User: The target is an SMI1/KNR4 family protein from Bacillales: MWKDYLSNISVECQFQNPVTKFELQSVEDNLHVKIPAKILELYKETNGVFGHYGISYIWSTEQMIRENLFARNLHNNMDNFLFISDAGNGDLFGYSFVDGMQQNECIYCWNHEDGRVKIISPSLEEFLKGWILGEISI
The starting antibody Fv, numbered sequentially along each chain, is: VH: QVQLLQSGAELVRPGSSVKISCKASGYTFTVSPMHWVKQRPGQGLEWIGQINPESGETHYNGNFRDKATLTADKSSSTAYMHLSSLTSEDSAVYFCARVSREYKGFAYWGQGTLVTVSA VL: DIQMTQSPASLSVSVGETVTITCRASENILGVLIWYQQKQGKSPQLLVYATSNLADGVPSRFSGSGSGTQYSLKINSLQSEDFGSYYCQHFVNKLFTFGAGTKLEIK
How does it sit?

Expert: All structures and outcomes here are computed, so any effect on binding is a model's estimate rather than a measurement. VL lies against a target helix, around L69, F70, N73 and L74. VH also meets that helix and extends to the target's loops at H75–N76, N89 and H112–D114.

User: What does the mutation VH K104P do?

Expert: K104, in CDR-H3, forms a salt bridge with target E67 and rests against F70. With proline, predicted affinity decreases, and the model cannot place the antibody reliably. Losing the charge pair and stiffening the loop could both contribute.

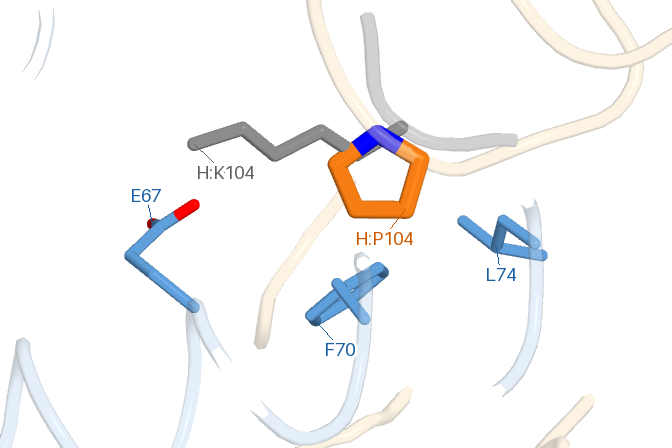
VH K104P, overlaid on the earlier pose near target E67, F70 and L74, with the old side chain gray, the new one orange and target residues blue. Each close-up shows one of several predicted models, with close polar atoms joined by dashes; the text counts only contacts that most of the models share.

User: And VH V31L, in CDR-H1?

Expert: V31 touches target D114 and G115. Predicted affinity decreases for this candidate, and no dependable pose emerges. Leucine branches farther from the backbone, a shape that may fit poorly here.

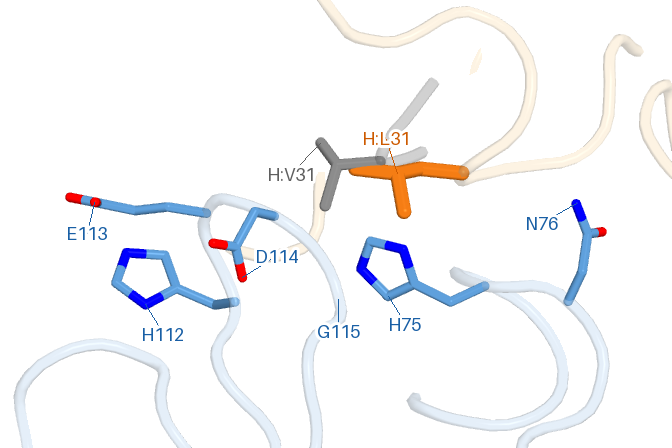
VH V31L near target H75, N76 and H112–G115.

User: What about VH V31I?

Expert: Replacing that same valine beside target D114 and G115 leaves predicted affinity essentially unchanged. I31 touches D114 and hydrogen-bonds to N76 through its backbone, while the G115 contact goes and VH P33 loses N76. Isoleucine may be tolerated because it branches like valine. The starting design remains the current lead.

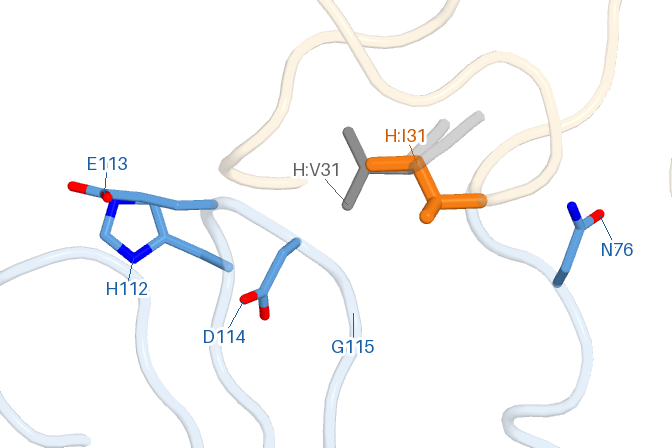
VH V31I beside target N76 and H112–G115.

User: How does VL N93Y fare?

Expert: The backbone of N93, in CDR-L3, hydrogen-bonds to target N73. Tyrosine decreases predicted affinity and leaves the pose uncertain. A backbone bond could in principle survive substitution, so the ring may crowd the site or reshape the loop.

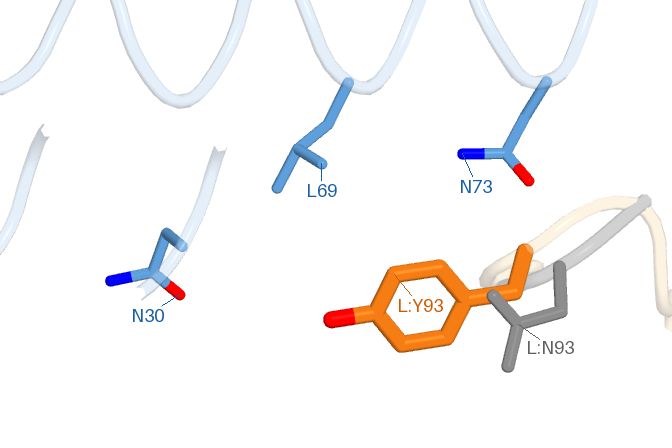
VL N93Y with target N30, L69 and N73.

User: What if the neighbor keeps its charge, with VL K94R?

Expert: K94 hydrogen-bonds to the backbone of target R72, and its own backbone bonds to N73. Predicted affinity decreases, with no convincing placement. Charge alone seems insufficient, perhaps because arginine's broad tip bonds in a different geometry.

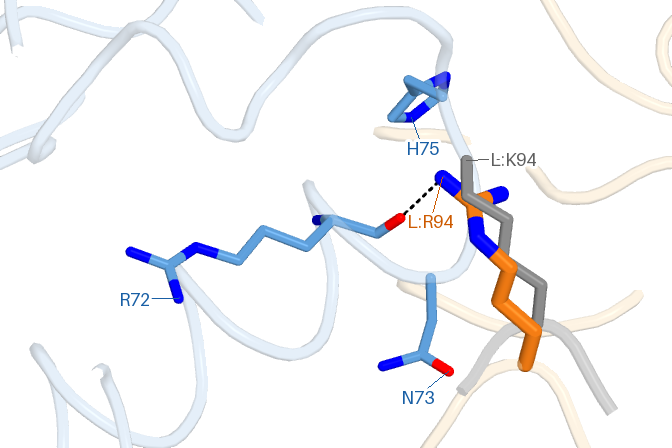
VL K94R near target R72, N73 and H75.

User: What comes of VH P33G?

Expert: P33, in CDR-H1, nestles against target L74, H75 and N76. The mutation brings a decrease in predicted affinity and an unresolved binding mode. Glycine removes the ring's contact surface and probably loosens the loop.

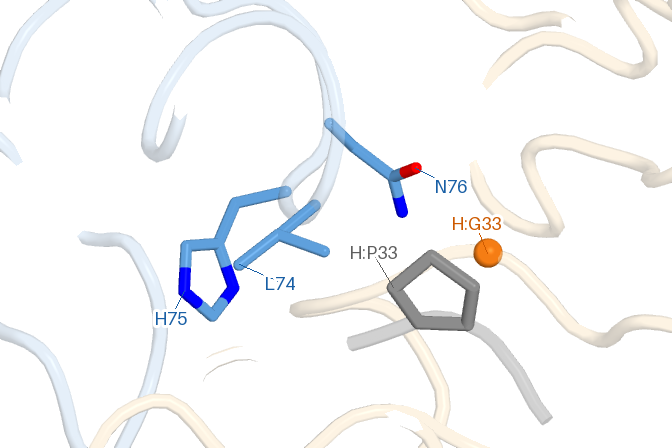
VH P33G facing target L74, H75 and N76.

User: And a larger side chain in CDR-H3, VH V99L?

Expert: V99 leans on target L74. Predicted affinity decreases with leucine, and the complex has no trustworthy pose. Several binder residues already surround L74, so there may be little spare room.

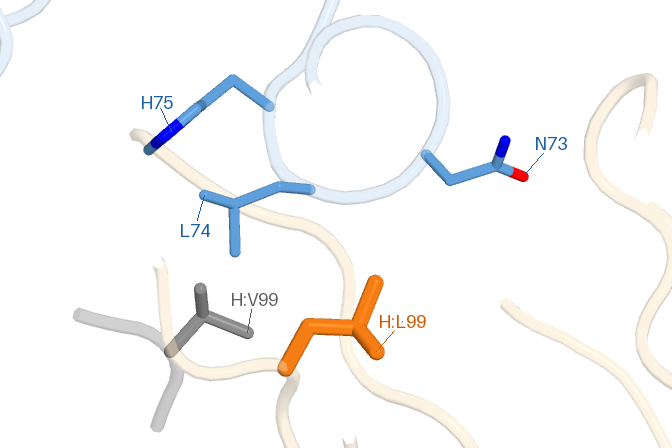
VH V99L beside target N73, L74 and H75.

User: What does VH S32Q change?

Expert: S32, in CDR-H1, only grazes target L74, H75 and N76. Here predicted affinity decreases, and the docking is uncertain. Such faint contacts explain little, though glutamine may be too long for this spot.

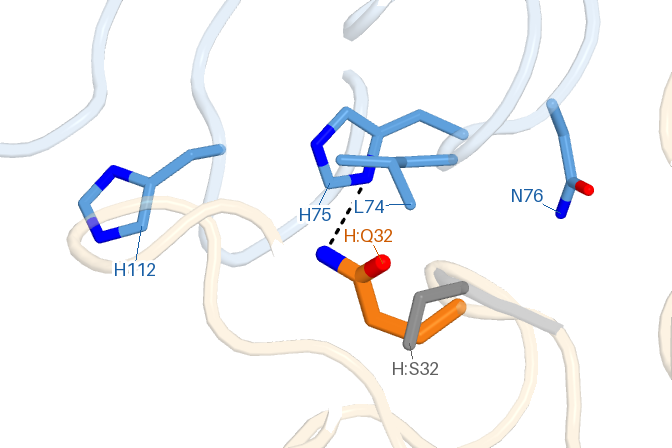
VH S32Q near target L74–N76 and H112.

User: How about VL K94Q?

Expert: This replaces the lysine that bonds to target R72 and N73. The candidate's predicted affinity decreases, and no reliable pose is found. With arginine also disfavored, the site seems to prefer lysine's particular combination of reach and a compact charged tip.

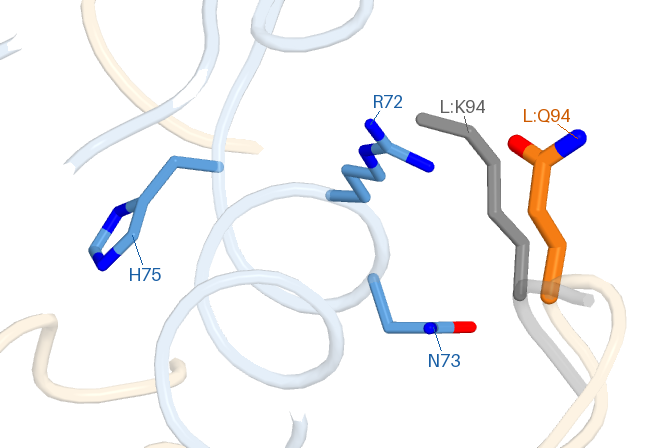
VL K94Q, overlaid on the earlier pose near target R72, N73 and H75.

User: What happens with VH R101M?

Expert: R101, in CDR-H3, lies against target H75, W110 and H112. Predicted affinity increases, making this candidate the current lead. M101 keeps those partners and adds A71 and L92. A flexible, uncharged side chain probably suits this largely nonpolar patch, where burying arginine's charge would be costly.

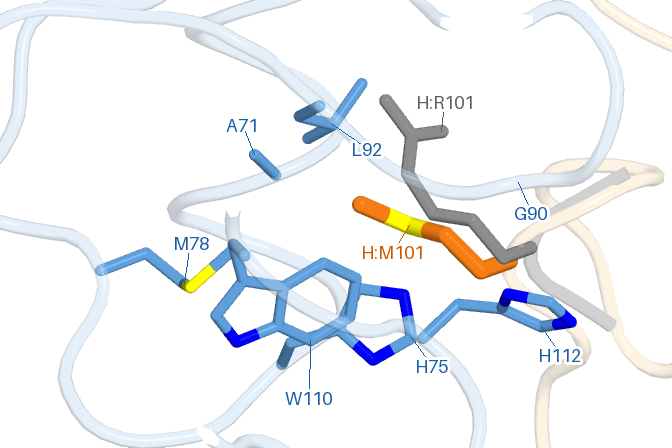
VH R101M among target A71, H75, L92, W110 and H112.

User: And VH T30Q on that background?

Expert: T30, in CDR-H1, hydrogen-bonds to target N76 through its backbone. Predicted affinity holds about level. Q30 makes the same bond, suggesting that the side chain matters little. The current lead keeps threonine.

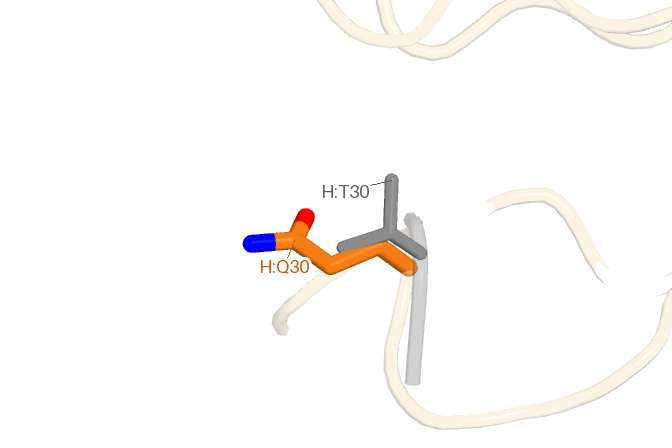
VH T30Q, with no target residue close enough to be drawn.

User: What does VH V31H do?

Expert: In the current lead, V31 touches just target D114. Histidine increases predicted affinity and is carried forward with M101. H31 contacts D114 and G115 and hydrogen-bonds to the D114 backbone. Elsewhere, VL L30 gains contact with target N30 and I65, and VL V32 with L69. A flat, polar ring can probably engage this loop's backbone in a way that the side chains of valine, leucine and isoleucine cannot.

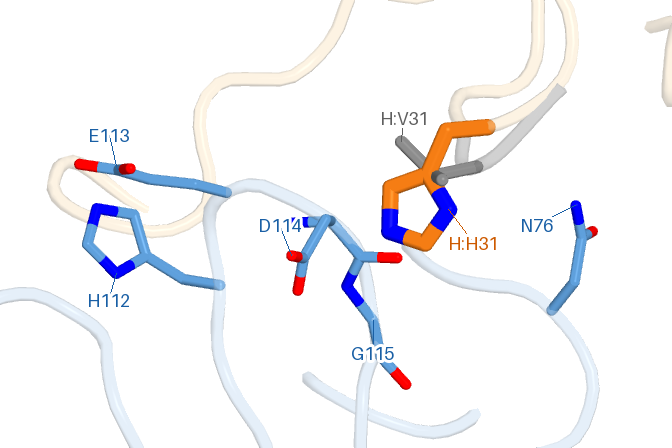
VH V31H beside target N76 and H112–G115.

User: How does VH V99T compare?

Expert: The valine against target L74 becomes a polar residue of similar shape, and predicted affinity decreases. T99 still touches L74 and adds a hydrogen bond to its backbone, while VH M101 loses target H112. The new bond may not repay the cost of burying a hydroxyl. Together with V99L, this suggests a site for something small and nonpolar.

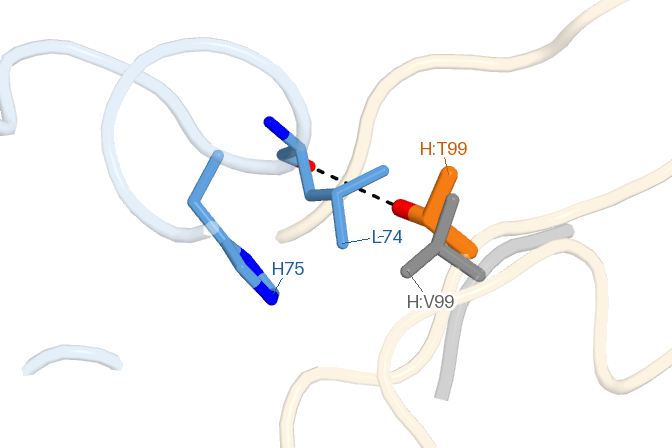
VH V99T next to target L74 and H75.

User: And VH N52I, in CDR-H2?

Expert: N52 both touches and hydrogen-bonds to target N76. There is an increase in predicted affinity, so I52 joins H31 and M101 in the current lead. It keeps the N76 contact without the bond. Meanwhile, VH T28 gains a hydrogen bond to the backbone of target E113, and VH H31 reaches H75 and W110. The benefit may therefore come partly from better seating of CDR-H1.

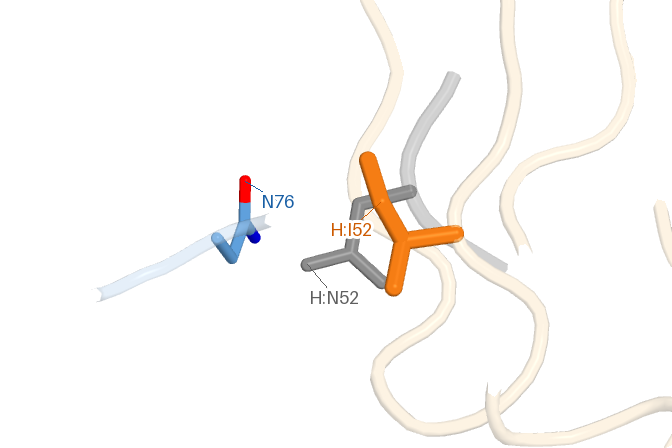
VH N52I against target N76.

User: What about its isomer, with VH I52L?

Expert: I52 rests on target N76. Switching to leucine decreases predicted affinity. L52 still meets N76, but VH H31 loses target W110 and G115. Isoleucine's shape, beyond its hydrophobicity, seems to help position the neighboring loop.

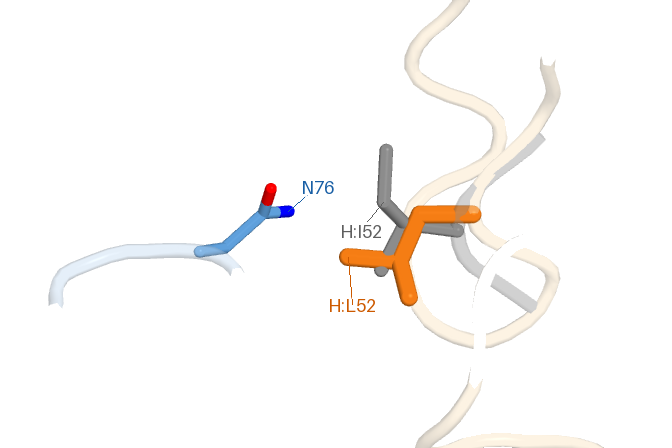
VH I52L against target N76.

User: What follows from reversing a charge with VH E102R?

Expert: E102, in CDR-H3, touches target N89. Predicted affinity decreases sharply. R102 retains that contact, yet VH H31 loses target H75, W110 and its hydrogen bond to the H112 backbone. Arginine's charge or bulk may shift VH, although the local contact does not explain so large a drop.

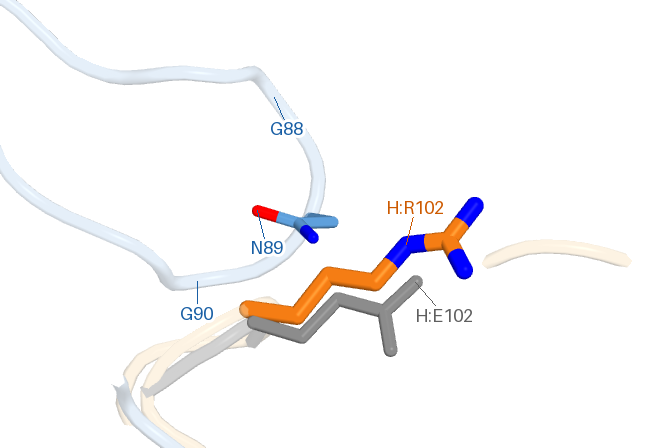
VH E102R near target G88, N89 and G90.

User: And VL I34L?

Expert: I34, in CDR-L1, presses against target F70. The result is a large decrease in predicted affinity. L34 has no consistent target contact. VH K104 picks up target L74, but VL L30 loses I65, and VH H31 loses E113 and its bond to the H112 backbone. Moving the branch point probably weakens the support for F70 and disturbs how both chains sit.

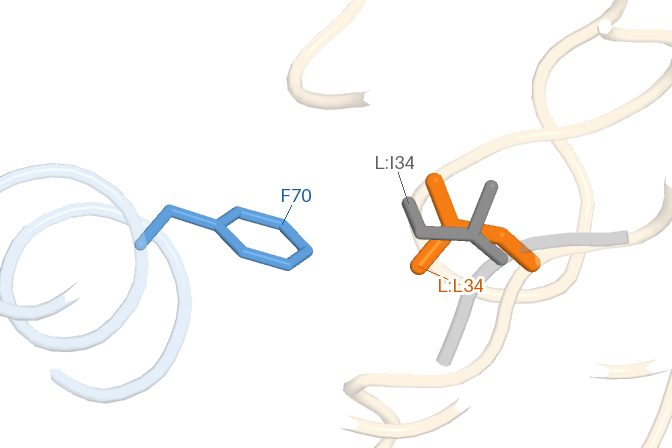
VL I34L beside target F70.

User: Which design comes out best overall?

Expert: The one with VH V31H, N52I and R101M. Its predicted affinity is far above that of the start, and its interface is modelled with confidence: VH: QVQLLQSGAELVRPGSSVKISCKASGYTFTHSPMHWVKQRPGQGLEWIGQIIPESGETHYNGNFRDKATLTADKSSSTAYMHLSSLTSEDSAVYFCARVSMEYKGFAYWGQGTLVTVSA VL: DIQMTQSPASLSVSVGETVTITCRASENILGVLIWYQQKQGKSPQLLVYATSNLADGVPSRFSGSGSGTQYSLKINSLQSEDFGSYYCQHFVNKLFTFGAGTKLEIK

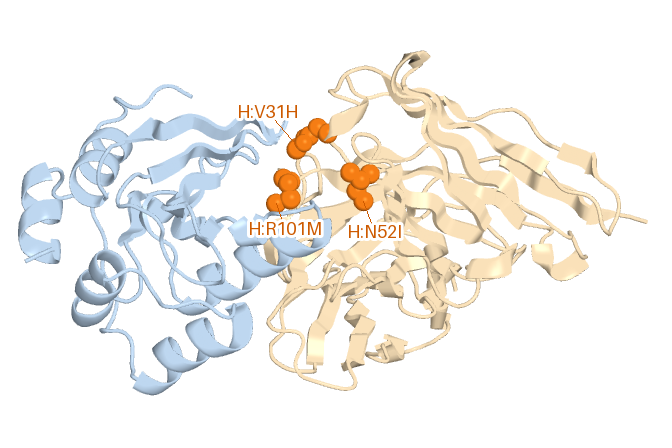
The whole final complex, with the target pale blue, the binder pale orange and the side chains that differ from the start as orange spheres.

User: So what does this target want from a binder?

Expert: The predictions favor closely fitted nonpolar side chains around the target's helix. VL V32, I34, A50 and F91 surround target F70, while VH V99 and VL F91 and F96 cover L74. A flexible, uncharged VH M101 suits the patch at target A71, H75 and W110.

Around that core, they favor VH H31 bonding to the backbone of target H112 and G115, VH I52 against N76, and VH K104 paired with E67. VL N93 and K94 hold target N73 through their backbones, and VH E102 is best kept beside N89.

The predictions argue against leucine at VH 31, 52 or 99 or VL 34, a hydroxyl at VH 99, and arginine at VH 101 or 102. They also disfavor the bulkier residues tried at VH 32 and VL 93, glycine at VH 33, proline at VH 104, and arginine or glutamine at VL 94. Exact shape appears to count for more here than simply adding bulk or a hydrogen bond.